Biochemist: The target is a DUF4259 domain-containing protein from Sphingomonadales.

Target sequence: MGAWGSKFDENDDAADWLDEFESSPNWLSVDAALDLGEDYVEAPEASIVLAACEVVAAGLGNASPQLSETVVAWAKANSTDAAQRKSAAKHAAERVRDDSELQELWSEAEEFSEWQRHVDETISRL

Starting minibinder: SREEEIERKFRSLMSKIDRTREAALEIIARPLGPEEAKRVAREILARIDELRDELEAIRRAMGPESAEAFREMRRRLFLFQLEIDRQRKAVLAQ

The two are predicted to dock like this:
Amino acid sequence: MGAWGSKFDENDDAADWLDEFESSPNWLSVDAALDLGEDYVEAPEASIVLAACEVVAAGLGNASPQLSETVVAWAKANSTDAAQRKSAAKHAAERVRDDSELQELWSEAEEFSEWQRHVDETISRL
Amino acid sequence: SREEEIERKFRSLMSKIDRTREAALEIIARPLGPEEAKRVAREILARIDELRDELEAIRRAMGPESAEAFREMRRRLFLFQLEIDRQRKAVLAQ
Repeated sequence: MGAWGSKFDENDDAADWLDEFESSPNWLSVDAALDLGEDYVEAPEASIVLAACEVVAAGLGNASPQLSETVVAWAKANSTDAAQRKSAAKHAAERVRDDSELQELWSEAEEFSEWQRHVDETISRL
Repeated sequence: SREEEIERKFRSLMSKIDRTREAALEIIARPLGPEEAKRVAREILARIDELRDELEAIRRAMGPESAEAFREMRRRLFLFQLEIDRQRKAVLAQ
């Protein structure tokens, strides 16, 4: 996992996913990201969950200013579909916050409380 | 398949190693940057090169411990990247 900050798009996994998503936006990619199952959630998958949650939040009218204008516009144009994913996004983000390799990695960093705040802010917009 | 999953994880970590290496080299190359930042970046660069060799060995082993070994490599790389980012920010603040 490559990271340069604690916000949702400040790591390689989320940035790469968002770049690919922007080129071909679709809800299948969001659903795949949010479908974590029962297995241990590894950091790359966890980072992508948080990015997918931001797409859902944008579709609910609560976009982060860091999300690209193209993705925001697409999500808002598909707001009914975003609303259908609200519960899944919230549960997946809570799973990442509480029980994931990503949480474990950040717990070793000075920036842990900042990361927790960012995840909670994402959840609050779902 | 298991082999395909291991190969994907290997390539992902190698890409992150390459990005971290490039970030360290950028700090080292700055003509007027703080010497402490360059010292830290050189130390991390050396550790990154060692990490690359370790990652190749994990990939070759293809054993049941590969998942745990990849997670340990991810943890070490994550911490190196955060330290490089702290140094980059310190350089830019000047």

What is the site like?

Structural biologist: It combines the target's N-terminal loop, Met1 to Gly5, hydrophobic Pro44, Leu105 and Trp106, and many acidic residues. The binder faces it with helices 1 and 3. All structures and binding outcomes here are predictions, not measurements.

Biochemist: In the first trial, how does binding shift with lysine in place of the binder's Arg86?

Structural biologist: It isn't predicted to shift. This helix 3 arginine pairs with the target's Glu110 and Glu111. Lysine keeps only the Glu110 salt bridge, which apparently suffices. The parent sequence, our best so far, stays.

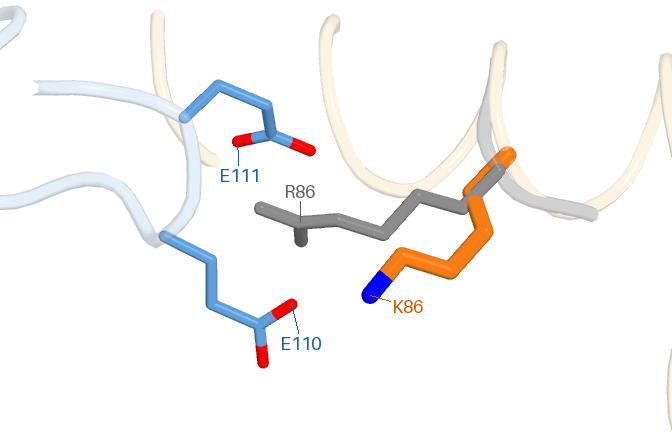
Lysine (orange) in place of Arg86 (gray), with the target's Glu110 and Glu111 (blue). These views use one predicted model apiece and draw its polar contacts as dashes; some don't hold up in repeat predictions, and the text doesn't count them.

Biochemist: Does phenylalanine in place of Leu13 qualify as an improvement?

Structural biologist: It doesn't; predicted binding goes down. On helix 1, leucine grazes the target's Met1, while phenylalanine makes no lasting contact. The ring may fit poorly.

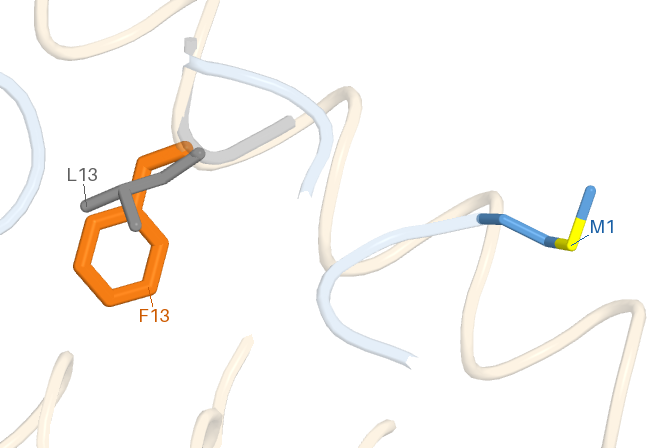
Phenylalanine in place of Leu13, with the target's Met1.

Biochemist: Consider tyrosine in place of Leu77. Does it raise, lower or preserve binding?

Structural biologist: It lowers predicted binding. Leucine, on helix 3, only brushes the target's Met1. Tyrosine rests against Met1 and Gly2, but the binder's Lys16 and Gln81 lose their packing on Gly2, and Arg19 on Asp12, suggesting crowding.

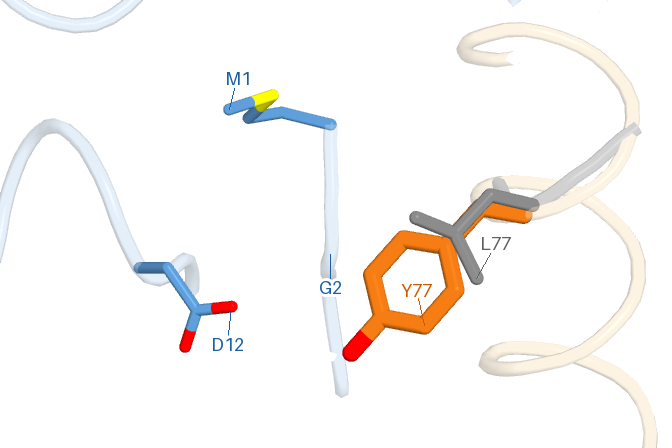
Tyrosine in place of Leu77, with the target's Met1, Gly2 and Asp12.

Biochemist: Suppose valine were in place of Asp85. Would the binder be poorer?

Structural biologist: No, it's modelled as about as good. Both lie against the target's Trp4, so this helix 3 position seems not to need a charge. The parent keeps aspartate.

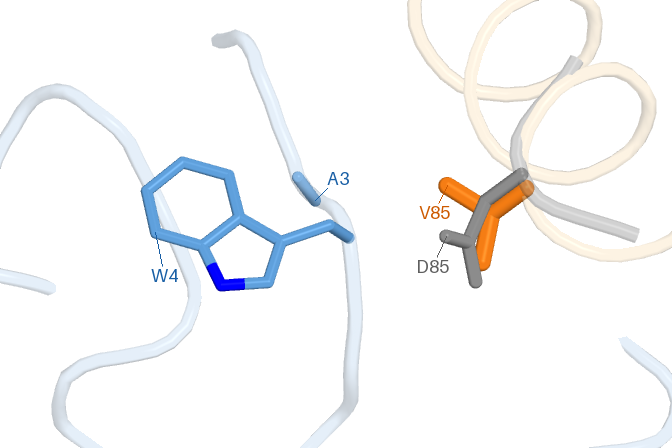
Valine in place of Asp85, with the target's Ala3 and Trp4.

Biochemist: Will glutamate in place of Arg71 bind worse?

Structural biologist: Yes, worse, by prediction. From helix 3, arginine packs against the target's Tyr40 and Glu101 and pairs with Glu42. Glutamate loses the pairing and hardly reaches the others, probably repelled by the acids.

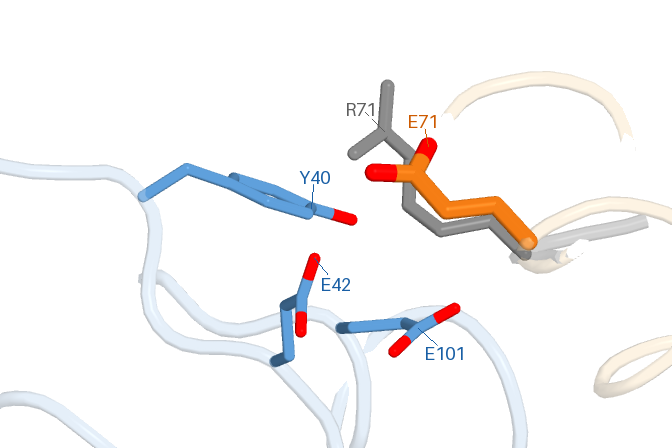
Glutamate in place of Arg71, with the target's Tyr40, Glu42 and Glu101.

Biochemist: How does binding shift with tyrosines in place of Arg19 and Arg75, plus phenylalanine in place of Leu82?

Structural biologist: Sharply downward in the prediction, with no reliable placement of the binder. In the parent, Arg19 on helix 1 pairs with the target's Asp12, while on helix 3 Arg75 pairs with Glu108 and Leu82 contacts Trp106. Removing two positive charges plausibly hurts, but no single change can be blamed.

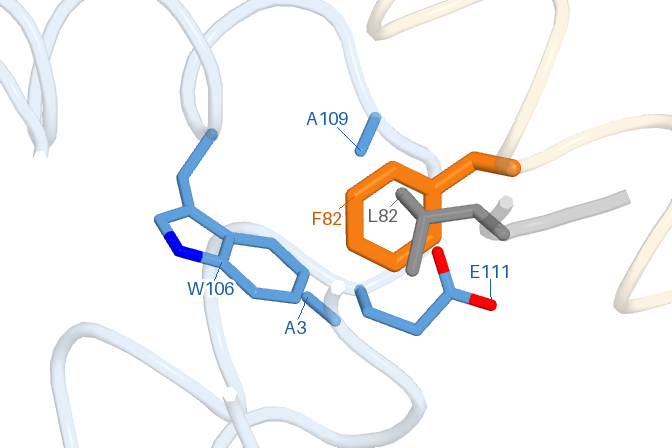
Phenylalanine in place of Leu82, with the target's Ala3, Trp106, Ala109 and Glu111.

Biochemist: Does lysine in place of Arg74 make the cut?

Structural biologist: No; computed binding falls steeply. Lysine keeps this helix 3 position's salt bridges to the target's Glu42 and Glu101 but loses the packing on Pro44. The binder's Gln81 also loses its hydrogen bond to Ala3. Arginine's broad, flat tip may matter beyond its charge.

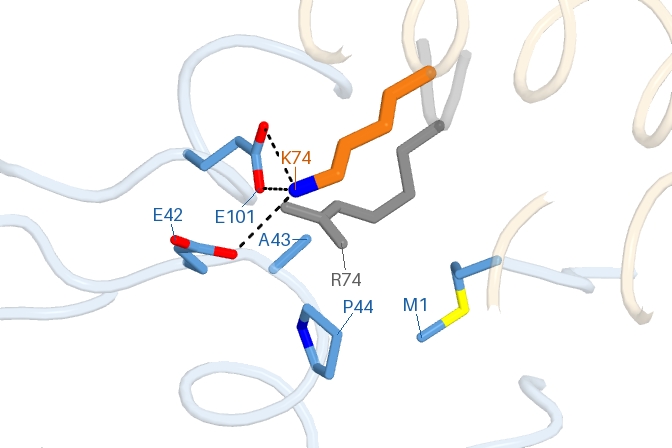
Lysine in place of Arg74, with the target's Glu42, Pro44 and Glu101.

Biochemist: Consider arginine in place of Lys9. What happens to binding?

Structural biologist: It's predicted to be preserved. Either residue forms a salt bridge from helix 1 to the target's Glu42. The parent keeps lysine.

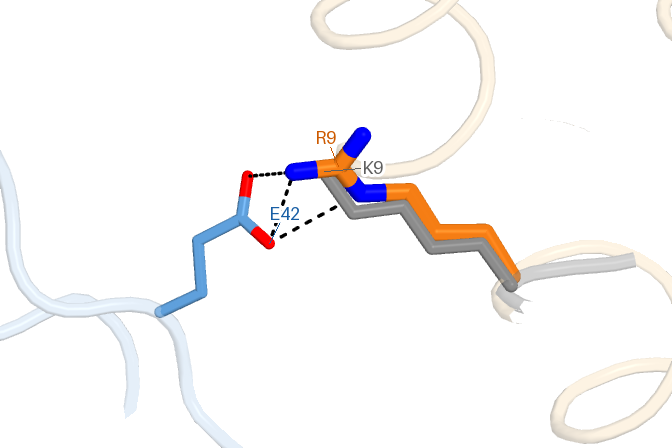
Arginine in place of Lys9, with the target's Glu42.

Biochemist: Would arginine in place of Leu82 make a poorer binder?

Structural biologist: No, a better one, as modelled. Like leucine, arginine packs against the target's Trp106, but it adds a hydrogen bond to Ala3's backbone and a salt bridge to Glu111. A long stem with a charged tip seems to suit this mixed surface. This becomes the parent sequence.

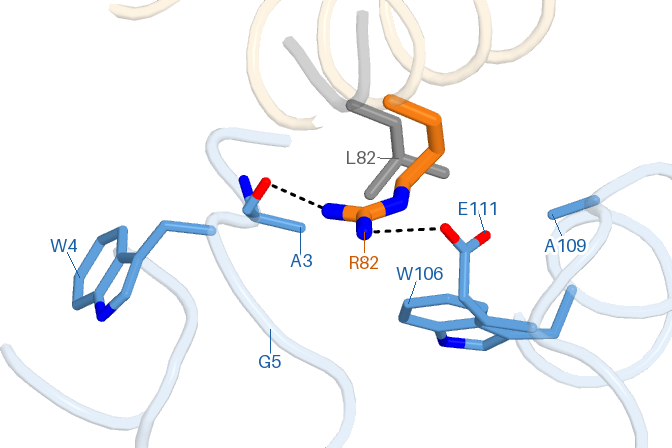
Arginine in place of Leu82, with the target's Ala3, Trp106 and Glu111.

Biochemist: Is glutamate in place of Gln81 going to bind worse?

Structural biologist: No, it's expected to bind better. This helix 3 position keeps its contact with the target's Gly2 and hydrogen bond to Ala3, and gains Met1, although the binder's Arg74 lets go of Glu42. A carboxylate may be a better partner for the loop's backbone NH groups. The parent now carries Glu81 and Arg82.

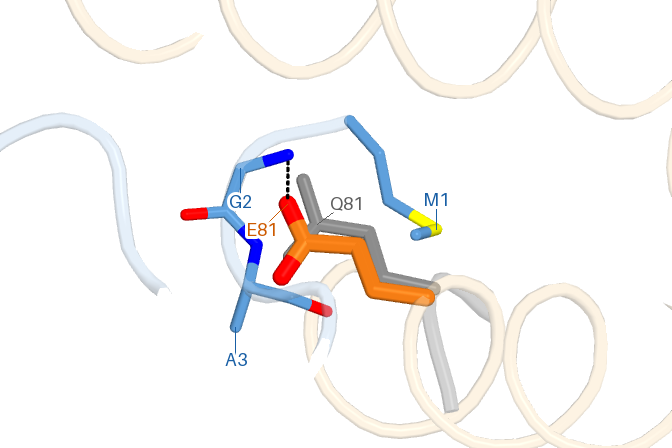
Glutamate in place of Gln81, with the target's Met1, Gly2 and Ala3.

Biochemist: How does binding shift with leucine in place of Lys9?

Structural biologist: The prediction shifts downward. Leucine cannot form lysine's salt bridge to the target's Glu42, and the binder's Arg74 regaining that partner doesn't compensate. Since arginine is tolerated here, charge probably matters.

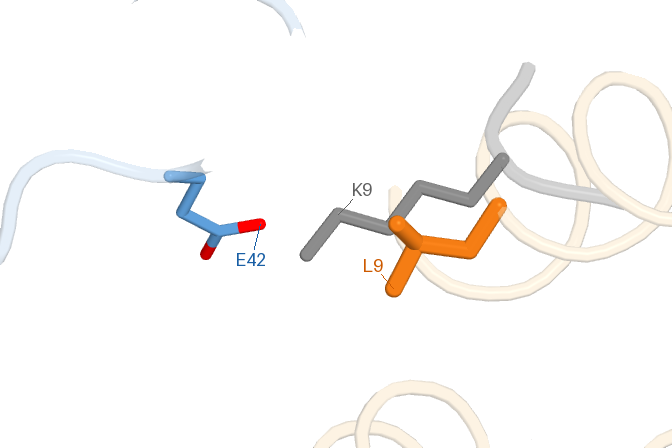
Leucine in place of Lys9, with the target's Glu42.

Biochemist: Does lysine in place of Arg71, with isoleucines in place of Arg74 and Lys89, qualify as a gain?

Structural biologist: It doesn't; predicted binding drops greatly. On helix 3, Lys71 trades packing for a hydrogen bond to the target's Tyr40 and a salt bridge to Glu104. Ile74 keeps Leu105 but loses Pro44 and Glu101, and Ile89 loses a faint touch on Trp4 and Gly5. Losing Arg74 is a likely cause, though this trial doesn't isolate it.

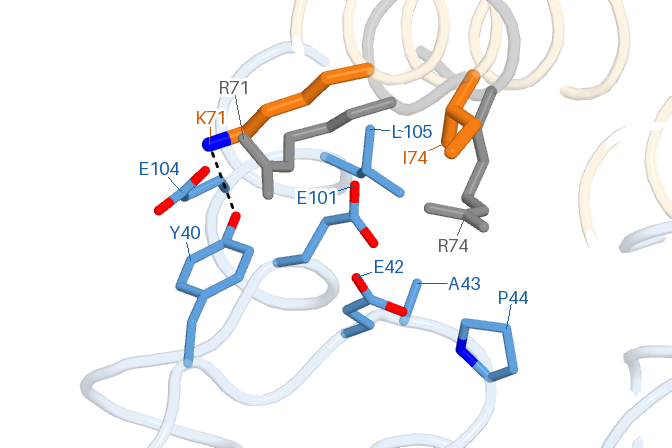
Lysine in place of Arg71 and isoleucine in place of Arg74, with the target's Tyr40, Pro44, Glu101, Glu104 and Leu105.

Biochemist: Consider methionine in place of Glu81, glutamate in place of Asp85 and isoleucine in place of Lys89. What's the effect?

Structural biologist: They lower modelled binding. Met81 loses the hydrogen bond to the target's Ala3 and the packing on Met1 and Gly2. Glu85 keeps Trp4 but not Met1, and Ile89 makes no stable contact. The looser hold on the loop may explain it.

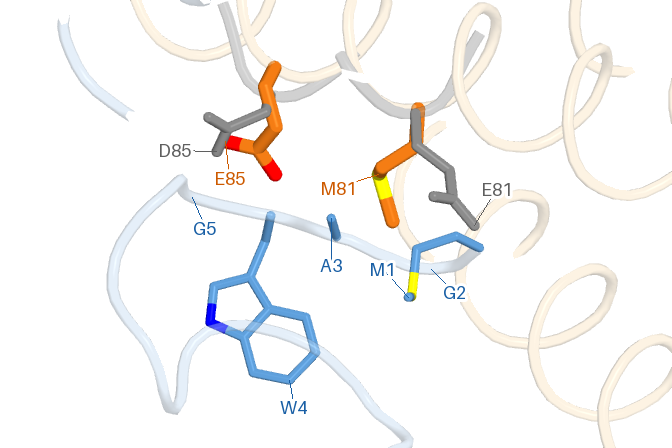
Methionine in place of Glu81 and glutamate in place of Asp85, with the target's Met1 through Gly5.

Biochemist: Suppose glutamate were in place of Arg76. Would the binder be poorer?

Structural biologist: Yes, it's predicted to be. Neither side chain at this helix 3 position steadily touches the target, so direct contacts don't explain it. Added negative charge may be unwelcome near an acidic surface.

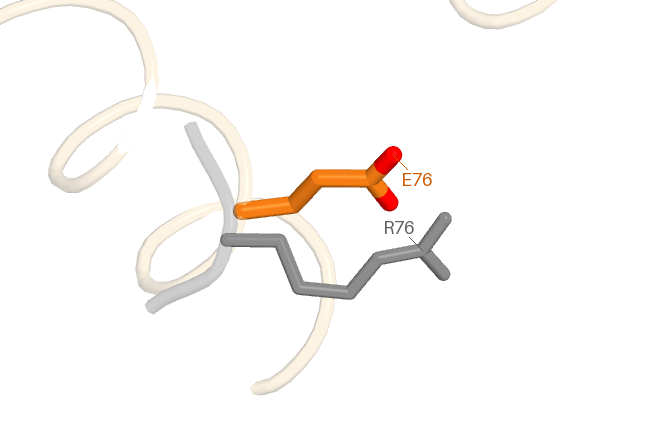
Glutamate in place of Arg76, with no target residue close enough to show.

Biochemist: Will valines in place of Ile44 and Asp85, with lysine in place of Glu68, bind worse?

Structural biologist: No, better, by prediction. Positions 44, on helix 2, and 68, on helix 3, make no lasting target contact before or after. Val85 lies against the target's Met1 and Trp4, as aspartate does. The binder's Thr20 and Ala23 gain Met1, while Arg86 loses Glu111. A more positive binder may help, but no change earns individual credit; valine at 85 alone is neutral on the starting sequence. All three enter the parent.

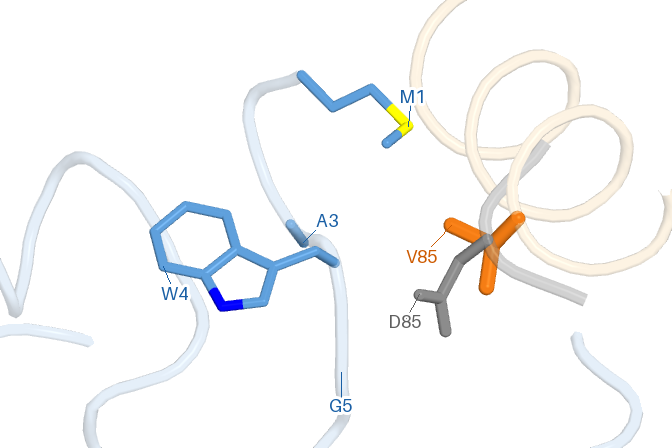
Valine in place of Asp85, with the target's Met1 and Trp4.

Biochemist: How does binding shift with isoleucine in place of Ala23, alanine in place of Leu79 and asparagine in place of Arg88?

Structural biologist: Far downward, as computed. On helix 1, Ile23 loses alanine's packing on the target's Met1, as do the binder's Arg19 and Thr20. On helix 3, positions 79 and 88 lose light contacts with Glu108 and Met1, respectively. Met1's niche may be disrupted, though the changes can't be separated.

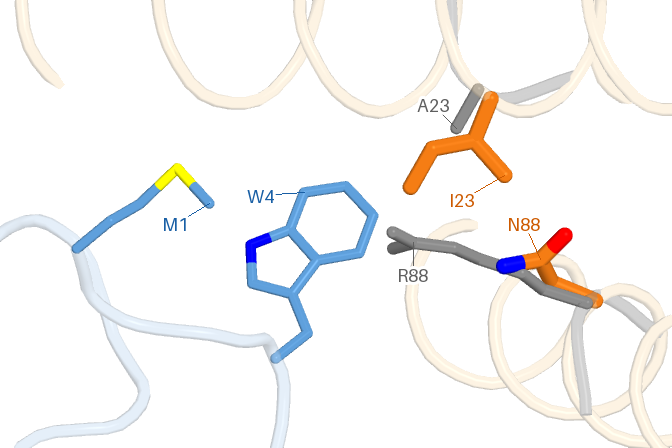
Isoleucine in place of Ala23 and asparagine in place of Arg88, with the target's Met1 and Trp4.

Biochemist: Which design is best overall?

Structural biologist: The one carrying Val44, Lys68, Glu81, Arg82 and Val85, which is predicted to bind far better than the start.

Final sequence: SREEEIERKFRSLMSKIDRTREAALEIIARPLGPEEAKRVAREVLARIDELRDELEAIRRAMGPESAKAFREMRRRLFLFEREIVRQRKAVLAQ

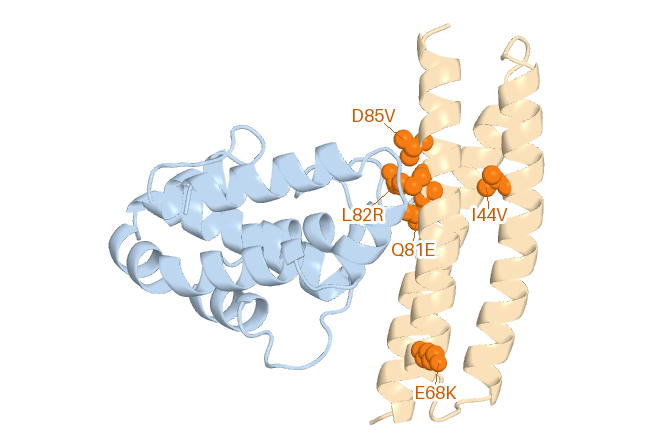
The final complex, with the target pale blue, the binder pale orange and the changed side chains as orange spheres.

Biochemist: What does this target want from a binder?

Structural biologist: The predictions favor positive side chains facing its acids: binder position 9 against Glu42, 16 against Asp13, 19 against Asp12, 71 against Glu42, 75 against Glu108 and 86 against Glu110. Lysine or arginine serves at 9 and 86, but 74 prefers arginine, which spans Pro44 and Glu101.

The binder's Phe78, never varied, covers the target's Leu105 and Trp106. Beside it, Arg82 links Trp106, Glu111 and Ala3. Glu81 hydrogen-bonds to the N-terminal backbone, Val85 meets Trp4, and the small Thr20 and Ala23 help cradle Met1.

The predictions discourage aromatic rings at 13 and 77, glutamate at 71 and 76, leucine at 9, and replacing Arg74.